# Side-chain swaps in a minibinder against a Synechococcus transglutaminase-like protein

The target was a transglutaminase-like domain-containing protein from an unclassified Synechococcus.

Target sequence: MNYLTDHPVARRIFNAIRDRPYAWAVSSESPANNCYVKGIALLQRLGVLGYGVRGRVGEICFGDIIPAGIQSLHPSEFLPTHFWVEIWLDGGWHVLDCSYDPPLAEAGLVVNQWDSNRTCFEITKVYSQEDIIAYQMQWEDQGLLCSYFELVAPFACAFNQWLENVRVGPKLVCPEPDAQLPA

Starting binder: MKISKVKKETDSDGDVMAKFLGEDGNVLASLVVLDDQFDELSEFFKGYDLDVDPEDPDNPENEKKLRELYNKVFDFKKSLVKKKPKKIRGFV

This is the structural model for those sequences.
């Protein structure tokens, strides 16, 4: 049985969430379509359709595509992580990672289809289900959130600007000037 | 629809997938839990009334019920943790 053709509603949901522009969250008050927001939406929507689904969390390697200057801005106080969804099909877990939106493929980032069965980031360590509970509880700790967002903001802003530059593509024919942010 | 029974399946990682079945045998929800959480979680959700239409995603009552269900699941999973969770260095 080819699972690619048997799940038209689930595939439509995957595509709709994938197509939302991905961003790293910059603050708790301005949430972004990051891996967690997109992954939770996918998990909820598929779970209600009756699919066996689970969330996964792992530590990541940024890889070679994301500029090293941007990667170096990530604070050493925290390990970067990724959230993705898996679906139980044909006696096995299949990866559903809808994080990167399609324009980002132009830079070589992993943009998935329903059947890609791969994560958008390289995963170097997968958390146990017990560790995922602890991970989720951190989002309820306002002091920790404040500390995290203060330290991560330079990375998140640079990464999000780079993602947007990828989306607008080669129409930039000269270097963007070092200009002040618009008012 | 009410959850009539819970089916236990062990996945390839040794984690437990708790499948909550309605009276018609359809899976109404699926949760990965720790093996020692299954019996308590299964009993807690037995008879839980999940009244959503999964093919009507624009229905605001469905969104509210989905959020309530996931919050109850998360709270229940937290309540089964016997020790304070270790701090982990990973963050989004």
């Amino acid at each position: 049985m080819n699972y690619l053709t048997d799940h038209p509603v689930a595939r439509r949901i995957f595509n709709a969430i994938r197509d939302r522009p991905y961003a790293w969250a910059v603050s708790s008050e301005s949430p972004a379509n990051n891996c967690y927001v997109k992954g939770i939406a996918l998990l909820q929507r598929l779970g209600v359709l009756g699919y066996g689904v689970r969330g996964r969390v792992g530590e990541i390697c940024f890889g070679d595509i994301i500029p090293a200057g941007i990667q170096s801005l990530h604070p050493s106080e925290f390990l970067p992580t990724h959230f993705w969804v898996e679906i139980w099909l044909d006696g096995g877990w299949h990866v559903l990672d809808c994080s990167y939106d399609p324009p980002l493929a132009e830079a070589g980032l992993v943009v998935n289809q329903w059947d890609s069965n791969r994560t958008c980031f390289e995963i170097t360590k997968v958390y146990s289900q017990e560790d995922i509970i602890a991970y989720q509880m951190q989002w309820e700790d306002q002091g920790l959130l404040c500390s995290y967002f203060e330290l991560v903001a330079p990375f998140a802003c640079a990464f999000n600007q780079w993602l947007e530059n990828v989306r607008v593509g080669p129409k930039l024919v000269c270097p963007e000037p070092d200009a002040q942010l618009p008012a | 629809m009410k959850i009539s029974k819970v089916k236990k399946e062990t996945d390839s990682d040794g984690d437990v997938m708790a499948k909550f079945l309605g009276e018609d045998g359809n899976v109404l929800a699926s949760l990965v839990v720790l093996d020692d959480q299954f019996d308590e979680l299964s009993e807690f959700f037995k008879g839980y009334d999940l009244d959503v239409d999964p093919e009507d995603p624009d229905n605001p009552e469905n969104e509210k019920k989905l959020r309530e269900l996931y919050n109850k699941v998360f709270d229940f999973k937290k309540s089964l943790v016997k020790k304070k969770p270790k701090k982990i260095r990973g963050f989004v």

All structures and effects on binding described here were computed, and none was measured.

## The binder's tail and first strands

The first variant put proline in place of the binder's Lys77, a helix residue against target Ile133, and alanine in place of the terminal Val92, which touched target Tyr135, Trp139 and Tyr148. It scored below the starting design, which remained the template for further swaps. No reliable complex emerged. Proline may have disrupted the helix, or alanine removed useful packing.

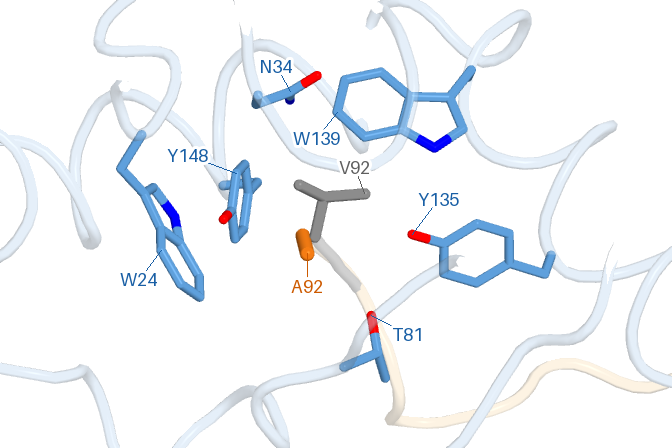
Alanine in place of binder Val92 near target Tyr135, Trp139 and Tyr148, with the old side chain gray, the new one orange and the target blue. Here and below, any dashes link polar atoms that lie close in one sampled model; the text counts only contacts that most of the models share.

Tyrosine in place of Val92, on its own, scored level with the template and was not kept. The tail shifted, setting the ring among target Trp24, His74, Pro80 and Phe155, so one set of contacts was apparently traded for another.

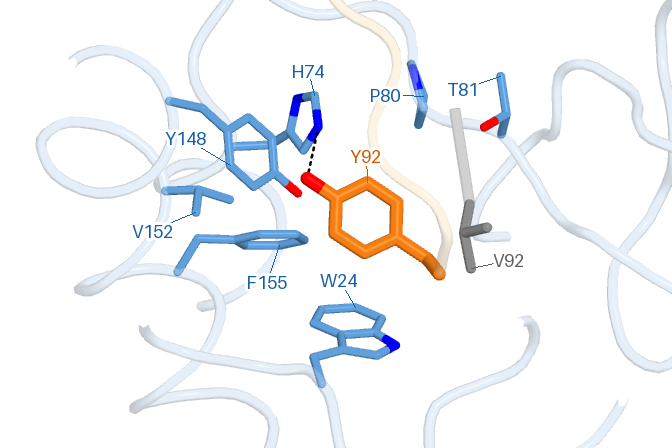
Tyrosine in place of Val92 near target Trp24, His74 and Phe155, with the old binder overlaid on the new pose.

Next came arginine in place of the binder's Asp11 and histidine in place of Asp15. Asp11 formed a salt bridge with target Arg54 and lay on Trp88 and Trp93, while Asp15 only grazed Arg54 and Gln129. The result was a predicted loss, and the swaps were dropped. The model could not place this binder with confidence, plausibly because two acids had gone and a positive charge now faced Arg54.

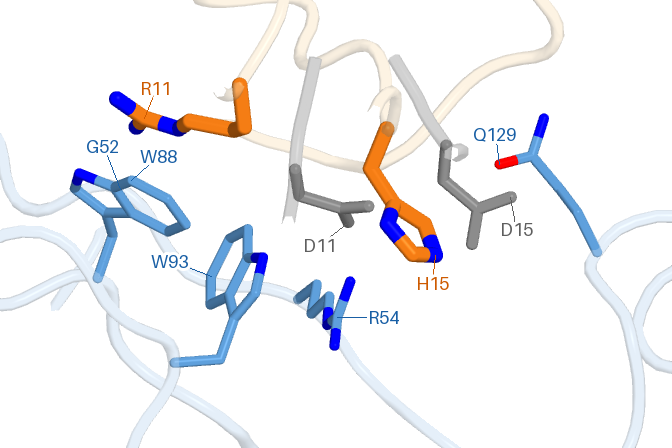
Arginine and histidine in place of Asp11 and Asp15, near target Arg54, Trp88 and Trp93.

## Around target Val48 and Trp88

In a binder loop, valine went in place of Pro54 and leucine in place of Pro57. These prolines had only brushed target Val48 and Arg45, respectively. The variant scored above the template and replaced it. Val54 packed against target Ile13, Arg45, Val48 and Leu49, and Leu57 against Ala16 and Arg45. Either the added hydrophobic contact or a backbone freed of prolines could have helped.

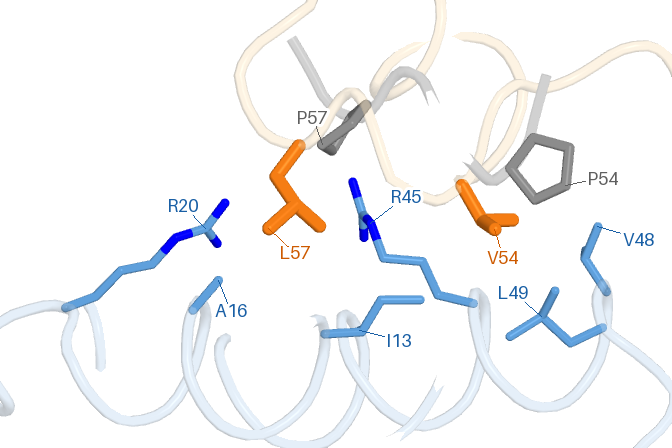
Valine and leucine in place of Pro54 and Pro57 near target Ile13, Ala16, Arg45 and Val48, with the old binder overlaid on the new pose.

Leucine was then tried in place of Ala29, on the binder's third strand, where the methyl group scarcely reached target Gly47, Val48 and Gly50. The predicted gain was large, and the swap was carried forward. Leucine packed on Val48, probably closing a hydrophobic gap that alanine had left open.

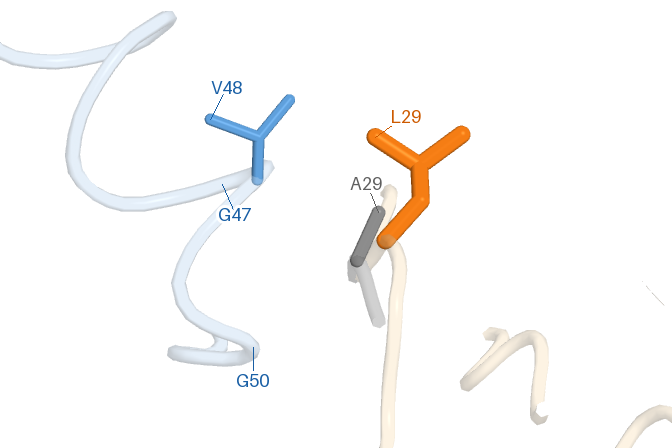
Leucine in place of Ala29, beside target Gly47, Val48 and Gly50.

The following variant carried isoleucine in place of the binder's Met17, which lay on target Trp88 and Trp93, and tyrosine in place of Val81, which met target Ile133. More likely to bind, by the model, it became the template. Both residues kept their partners, while binder Glu9 gained a hydrogen bond to target Trp88 and binder Lys83 a salt bridge to target Glu130. Neither swap could be credited separately.

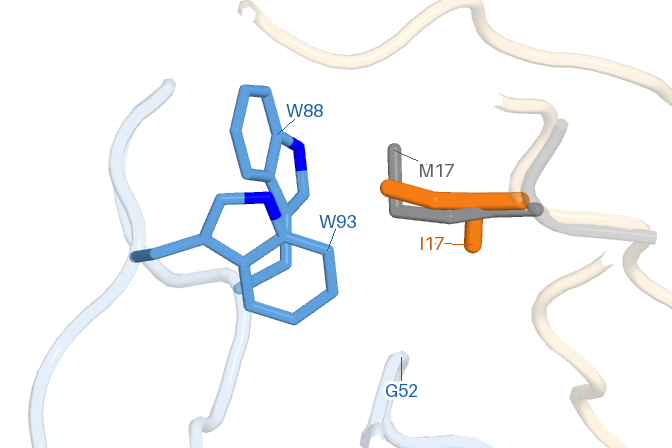
Isoleucine in place of Met17, near target Gly52, Trp88 and Trp93.

Alanine in place of the binder's Asp11 removed the acid paired with target Arg54. With it came tyrosine in place of Lys19, a strand residue just reaching target Gly50. This brought a predicted gain, and both were retained. Ala11 still packed on target Trp88 and Trp93, whereas Tyr19 made little contact. Binder Asp15 now joined Asp13 in pairing with Arg54, which may have made the acid at position 11 dispensable.

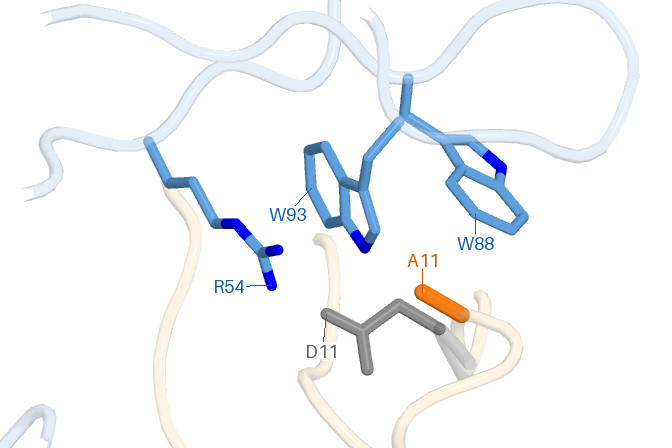
Alanine in place of Asp11, near target Arg54, Trp88 and Trp93.

## The target's Gln44 helix and the aromatic patch under the tail

One variant combined alanine in place of the binder's Asp58, salt-bridged to target Arg20, with lysine in place of Leu66, a helix residue packed on target Gln44 and Arg45. It scored far below the template and was discarded. Ala58 held no lasting contact, and Lys66 lay on target Val48 in a shifted pose. The lost ion pair and the charge against a hydrophobic residue were both plausible causes.

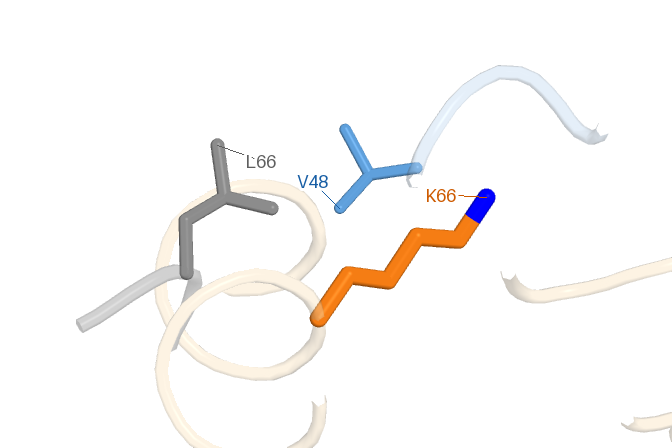
Lysine in place of Leu66 near target Val48, with the old binder overlaid on the new pose.

Methionine was restored in place of the binder's Ile17, then on target Gly52 and Trp88, together with lysine in place of Phe91, which nestled among target Phe78, Trp139, Leu144, Leu145 and Tyr148. Predicted binding was essentially unchanged, and the template stood. Met17 touched both target tryptophans, but Lys91 only grazed target Glu77. The contacts did not explain why losing so much packing cost so little.

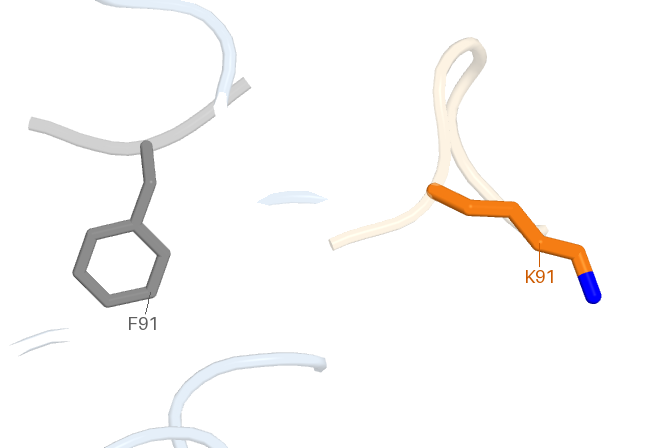
Lysine in place of Phe91, with the old binder overlaid on the new pose and no target residue near enough to draw.

Lysine in place of the binder's Leu29, the partner of target Val48, was paired with alanine in place of Leu66, the partner of target Gln44 and Arg45. A large predicted loss ruled out the pair. Both new side chains made only glancing contact, suggesting that this target helix needed hydrophobic cover from one or both leucines.

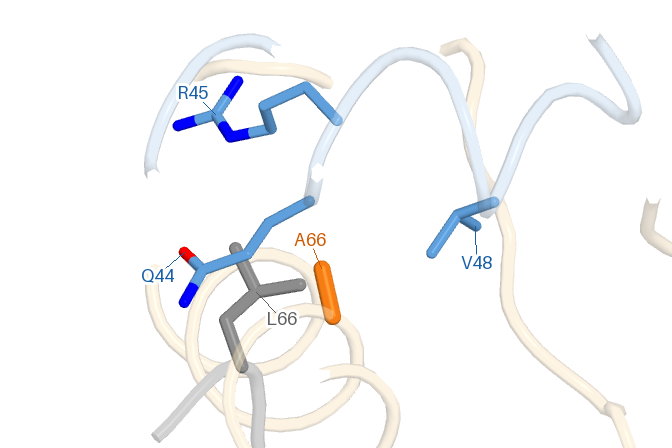
Alanine in place of Leu66, near target Gln44, Arg45 and Val48.

Another variant had alanine in place of Leu29, again opposite target Val48, and valine in place of Ile88, a binder tail residue resting on target Tyr127, Asp131, Ala134 and Tyr135. It was much less likely to bind, by the model, and was set aside. Both smaller residues lost their packing. Given leucine's earlier effect alone, position 29 probably accounted for much of the loss.

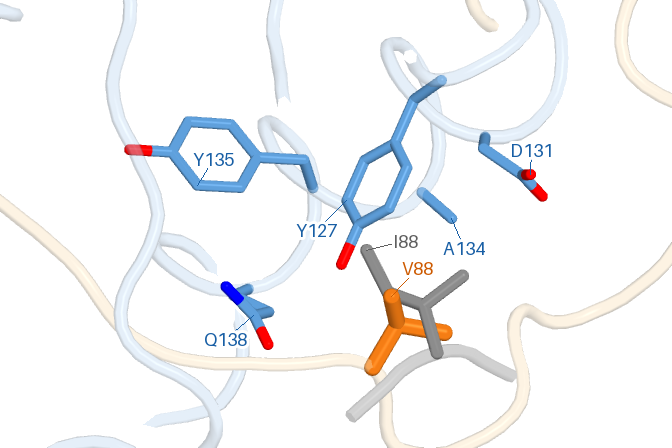
Valine in place of Ile88, near target Tyr127, Ala134, Tyr135 and Gln138.

## The loop over target Arg45 and the outer contacts

Alanine in place of the binder's Val54 trimmed a side chain touching target Ile13, Arg45, Val48 and Leu49. The variant scored about the same, so valine stayed. Ala54 still packed on Arg45 and Leu49 and added a backbone hydrogen bond to Arg45, implying that valine's bulk was not essential.

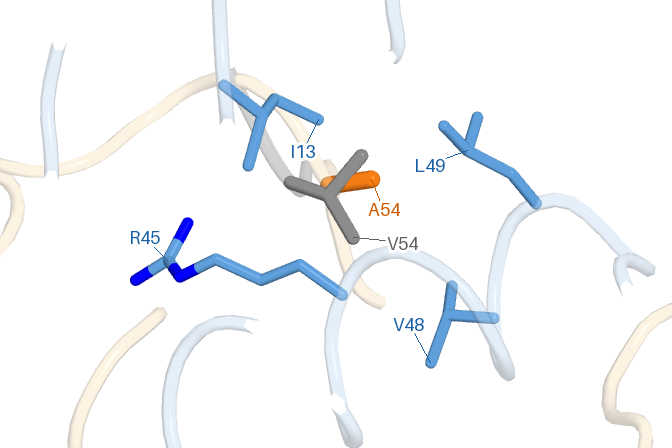
Alanine in place of Val54, near target Ile13, Arg45, Val48 and Leu49.

Glutamate went in place of the binder's Leu57, on target Ala16 and Arg45, and isoleucine in place of Val92, on target Tyr135. Neither a gain nor a loss was predicted, and the template was kept. Glu57 made almost no contact, while Ile92 also reached target Cys35, Tyr36 and Trp139. The effects may have cancelled, or both may have been small.

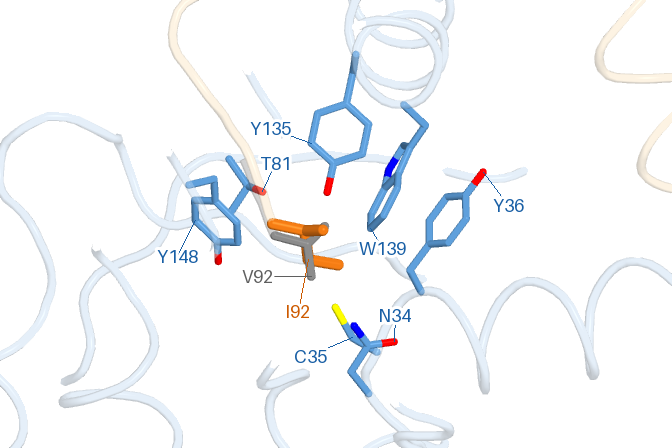
Isoleucine in place of Val92, near target Cys35, Tyr36, Tyr135 and Trp139.

Histidine in place of the binder's Tyr81, now against target Ile133, Ala134 and Met137, was tested with threonine in place of Lys84, which skimmed target Glu130. The variant scored on a par with the template and was not adopted. Histidine kept tyrosine's partners, so a smaller ring seemed sufficient, and Thr84 had no steady contact.

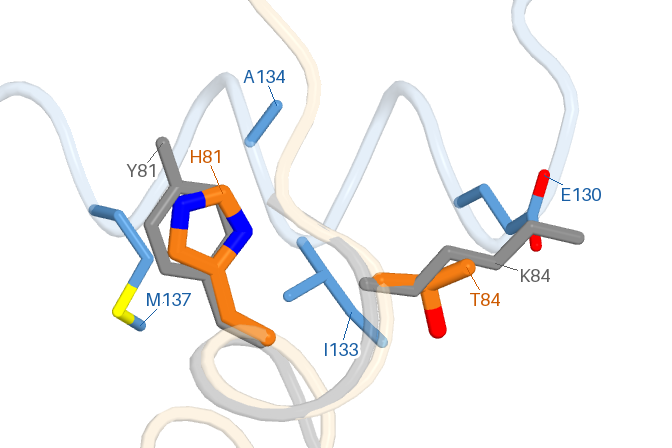
Histidine and threonine in place of Tyr81 and Lys84, near target Glu130, Ile133, Ala134 and Met137.

Glutamate in place of the binder's Asp15 lengthened an acid paired with target Arg54, while tryptophan in place of Leu57 enlarged the residue on target Ala16 and Arg45. By the model, binding was about equally likely, and neither was kept. Glu15 held the salt bridge and reached target Gln129, and Trp57 spread onto target Ile13, Ile17 and Arg20. Packing lost by binder Leu50, Leu66 and Phe91 may have offset these additions.

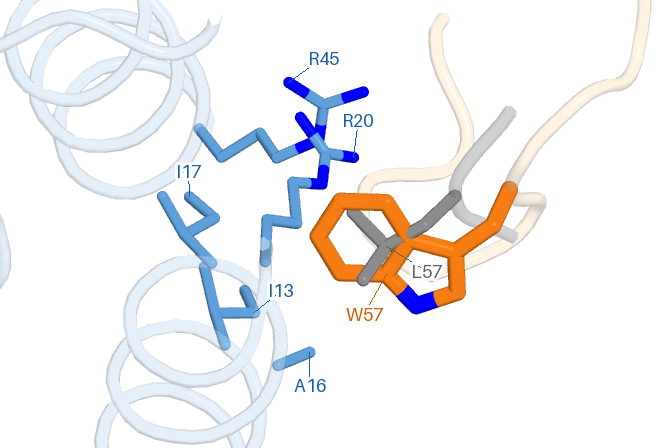
Tryptophan in place of Leu57, near target Ile13, Ala16, Ile17, Arg20 and Arg45.

Isoleucine in place of the binder's Leu57, at the same Ala16 and Arg45 site, accompanied phenylalanine in place of Tyr81, over target Ile133, Ala134 and Met137. The variant scored below the template and was dropped. Ile57 kept leucine's partners, but Phe81 left Ala134 and Met137 for Glu130 while holding Ile133. Binder Leu66 and Tyr70 also lost hydrogen bonds, so a small shift of their helix may have been responsible.

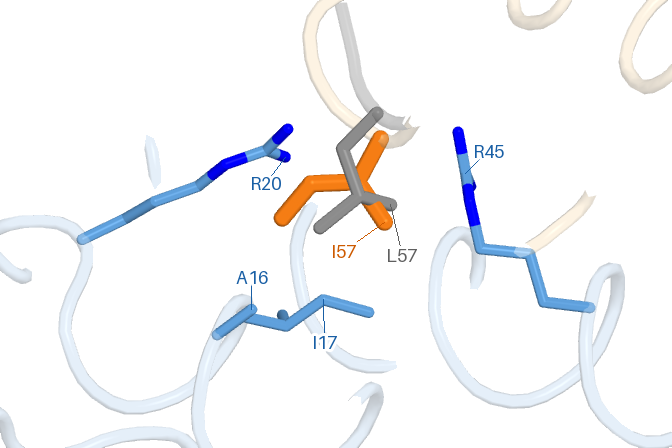
Isoleucine in place of Leu57, near target Ala16, Arg20 and Arg45.

Glutamate was put in place of the binder's Asp13, which bonded to target Arg54 and Trp93, and tryptophan in place of Leu29, on target Val48. A predicted loss left the template unchanged. Glu13 paired with target Arg54 and Arg56 but gave up the Trp93 hydrogen bond. Trp29 still met Val48, though it may have been too bulky, since binder Val27 came away from target Gly50.

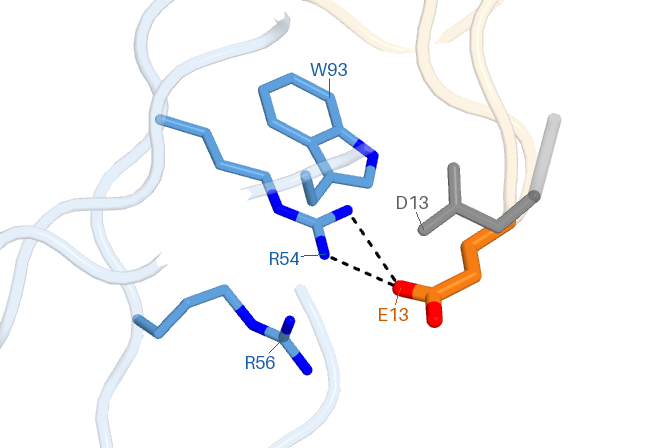
Glutamate in place of Asp13, near target Arg54, Arg56 and Trp93.

## What the predictions favored

The best design carried the swaps to Ala11, Ile17, Tyr19, Leu29, Val54, Leu57 and Tyr81. It scored far above the start, with a confidently predicted interface.

Final binder: MKISKVKKETASDGDVIAYFLGEDGNVLLSLVVLDDQFDELSEFFKGYDLDVDVEDLDNPENEKKLRELYNKVFDFKKSLYKKKPKKIRGFV

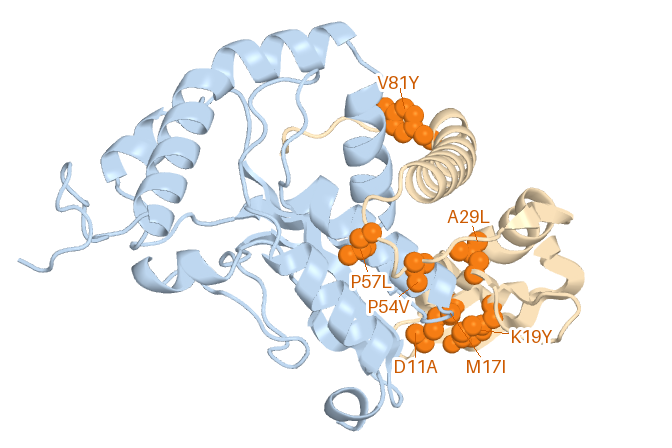
The final complex, with the target pale blue, the binder pale orange and side chains that differ from the start as orange spheres.

The predictions most clearly favored a medium-sized hydrophobic residue at binder position 29, against target Val48. Leucine there was the only swap to give a gain alone, and variants with alanine, lysine or tryptophan all scored lower. Paired swaps also supported keeping binder Leu66 on target Gln44 and Arg45, and possibly Asp58 opposite target Arg20.

Around target Arg54, the model favored acids at binder positions 13 and 15, with small or hydrophobic residues at 11 and 17 against target Trp88 and Trp93. The loop at binder positions 54 and 57 did better without its prolines but tolerated varied side chains. At position 81, tyrosine or histidine suited target Ile133, Ala134 and Met137. The tail's extensive contacts at 91 and 92 could be rearranged with little predicted effect.

The changes to avoid, each seen only alongside another swap, were positive charge facing target Arg54 or Val48, smaller residues at binder positions 29 and 66, and proline within the binder helix at position 77.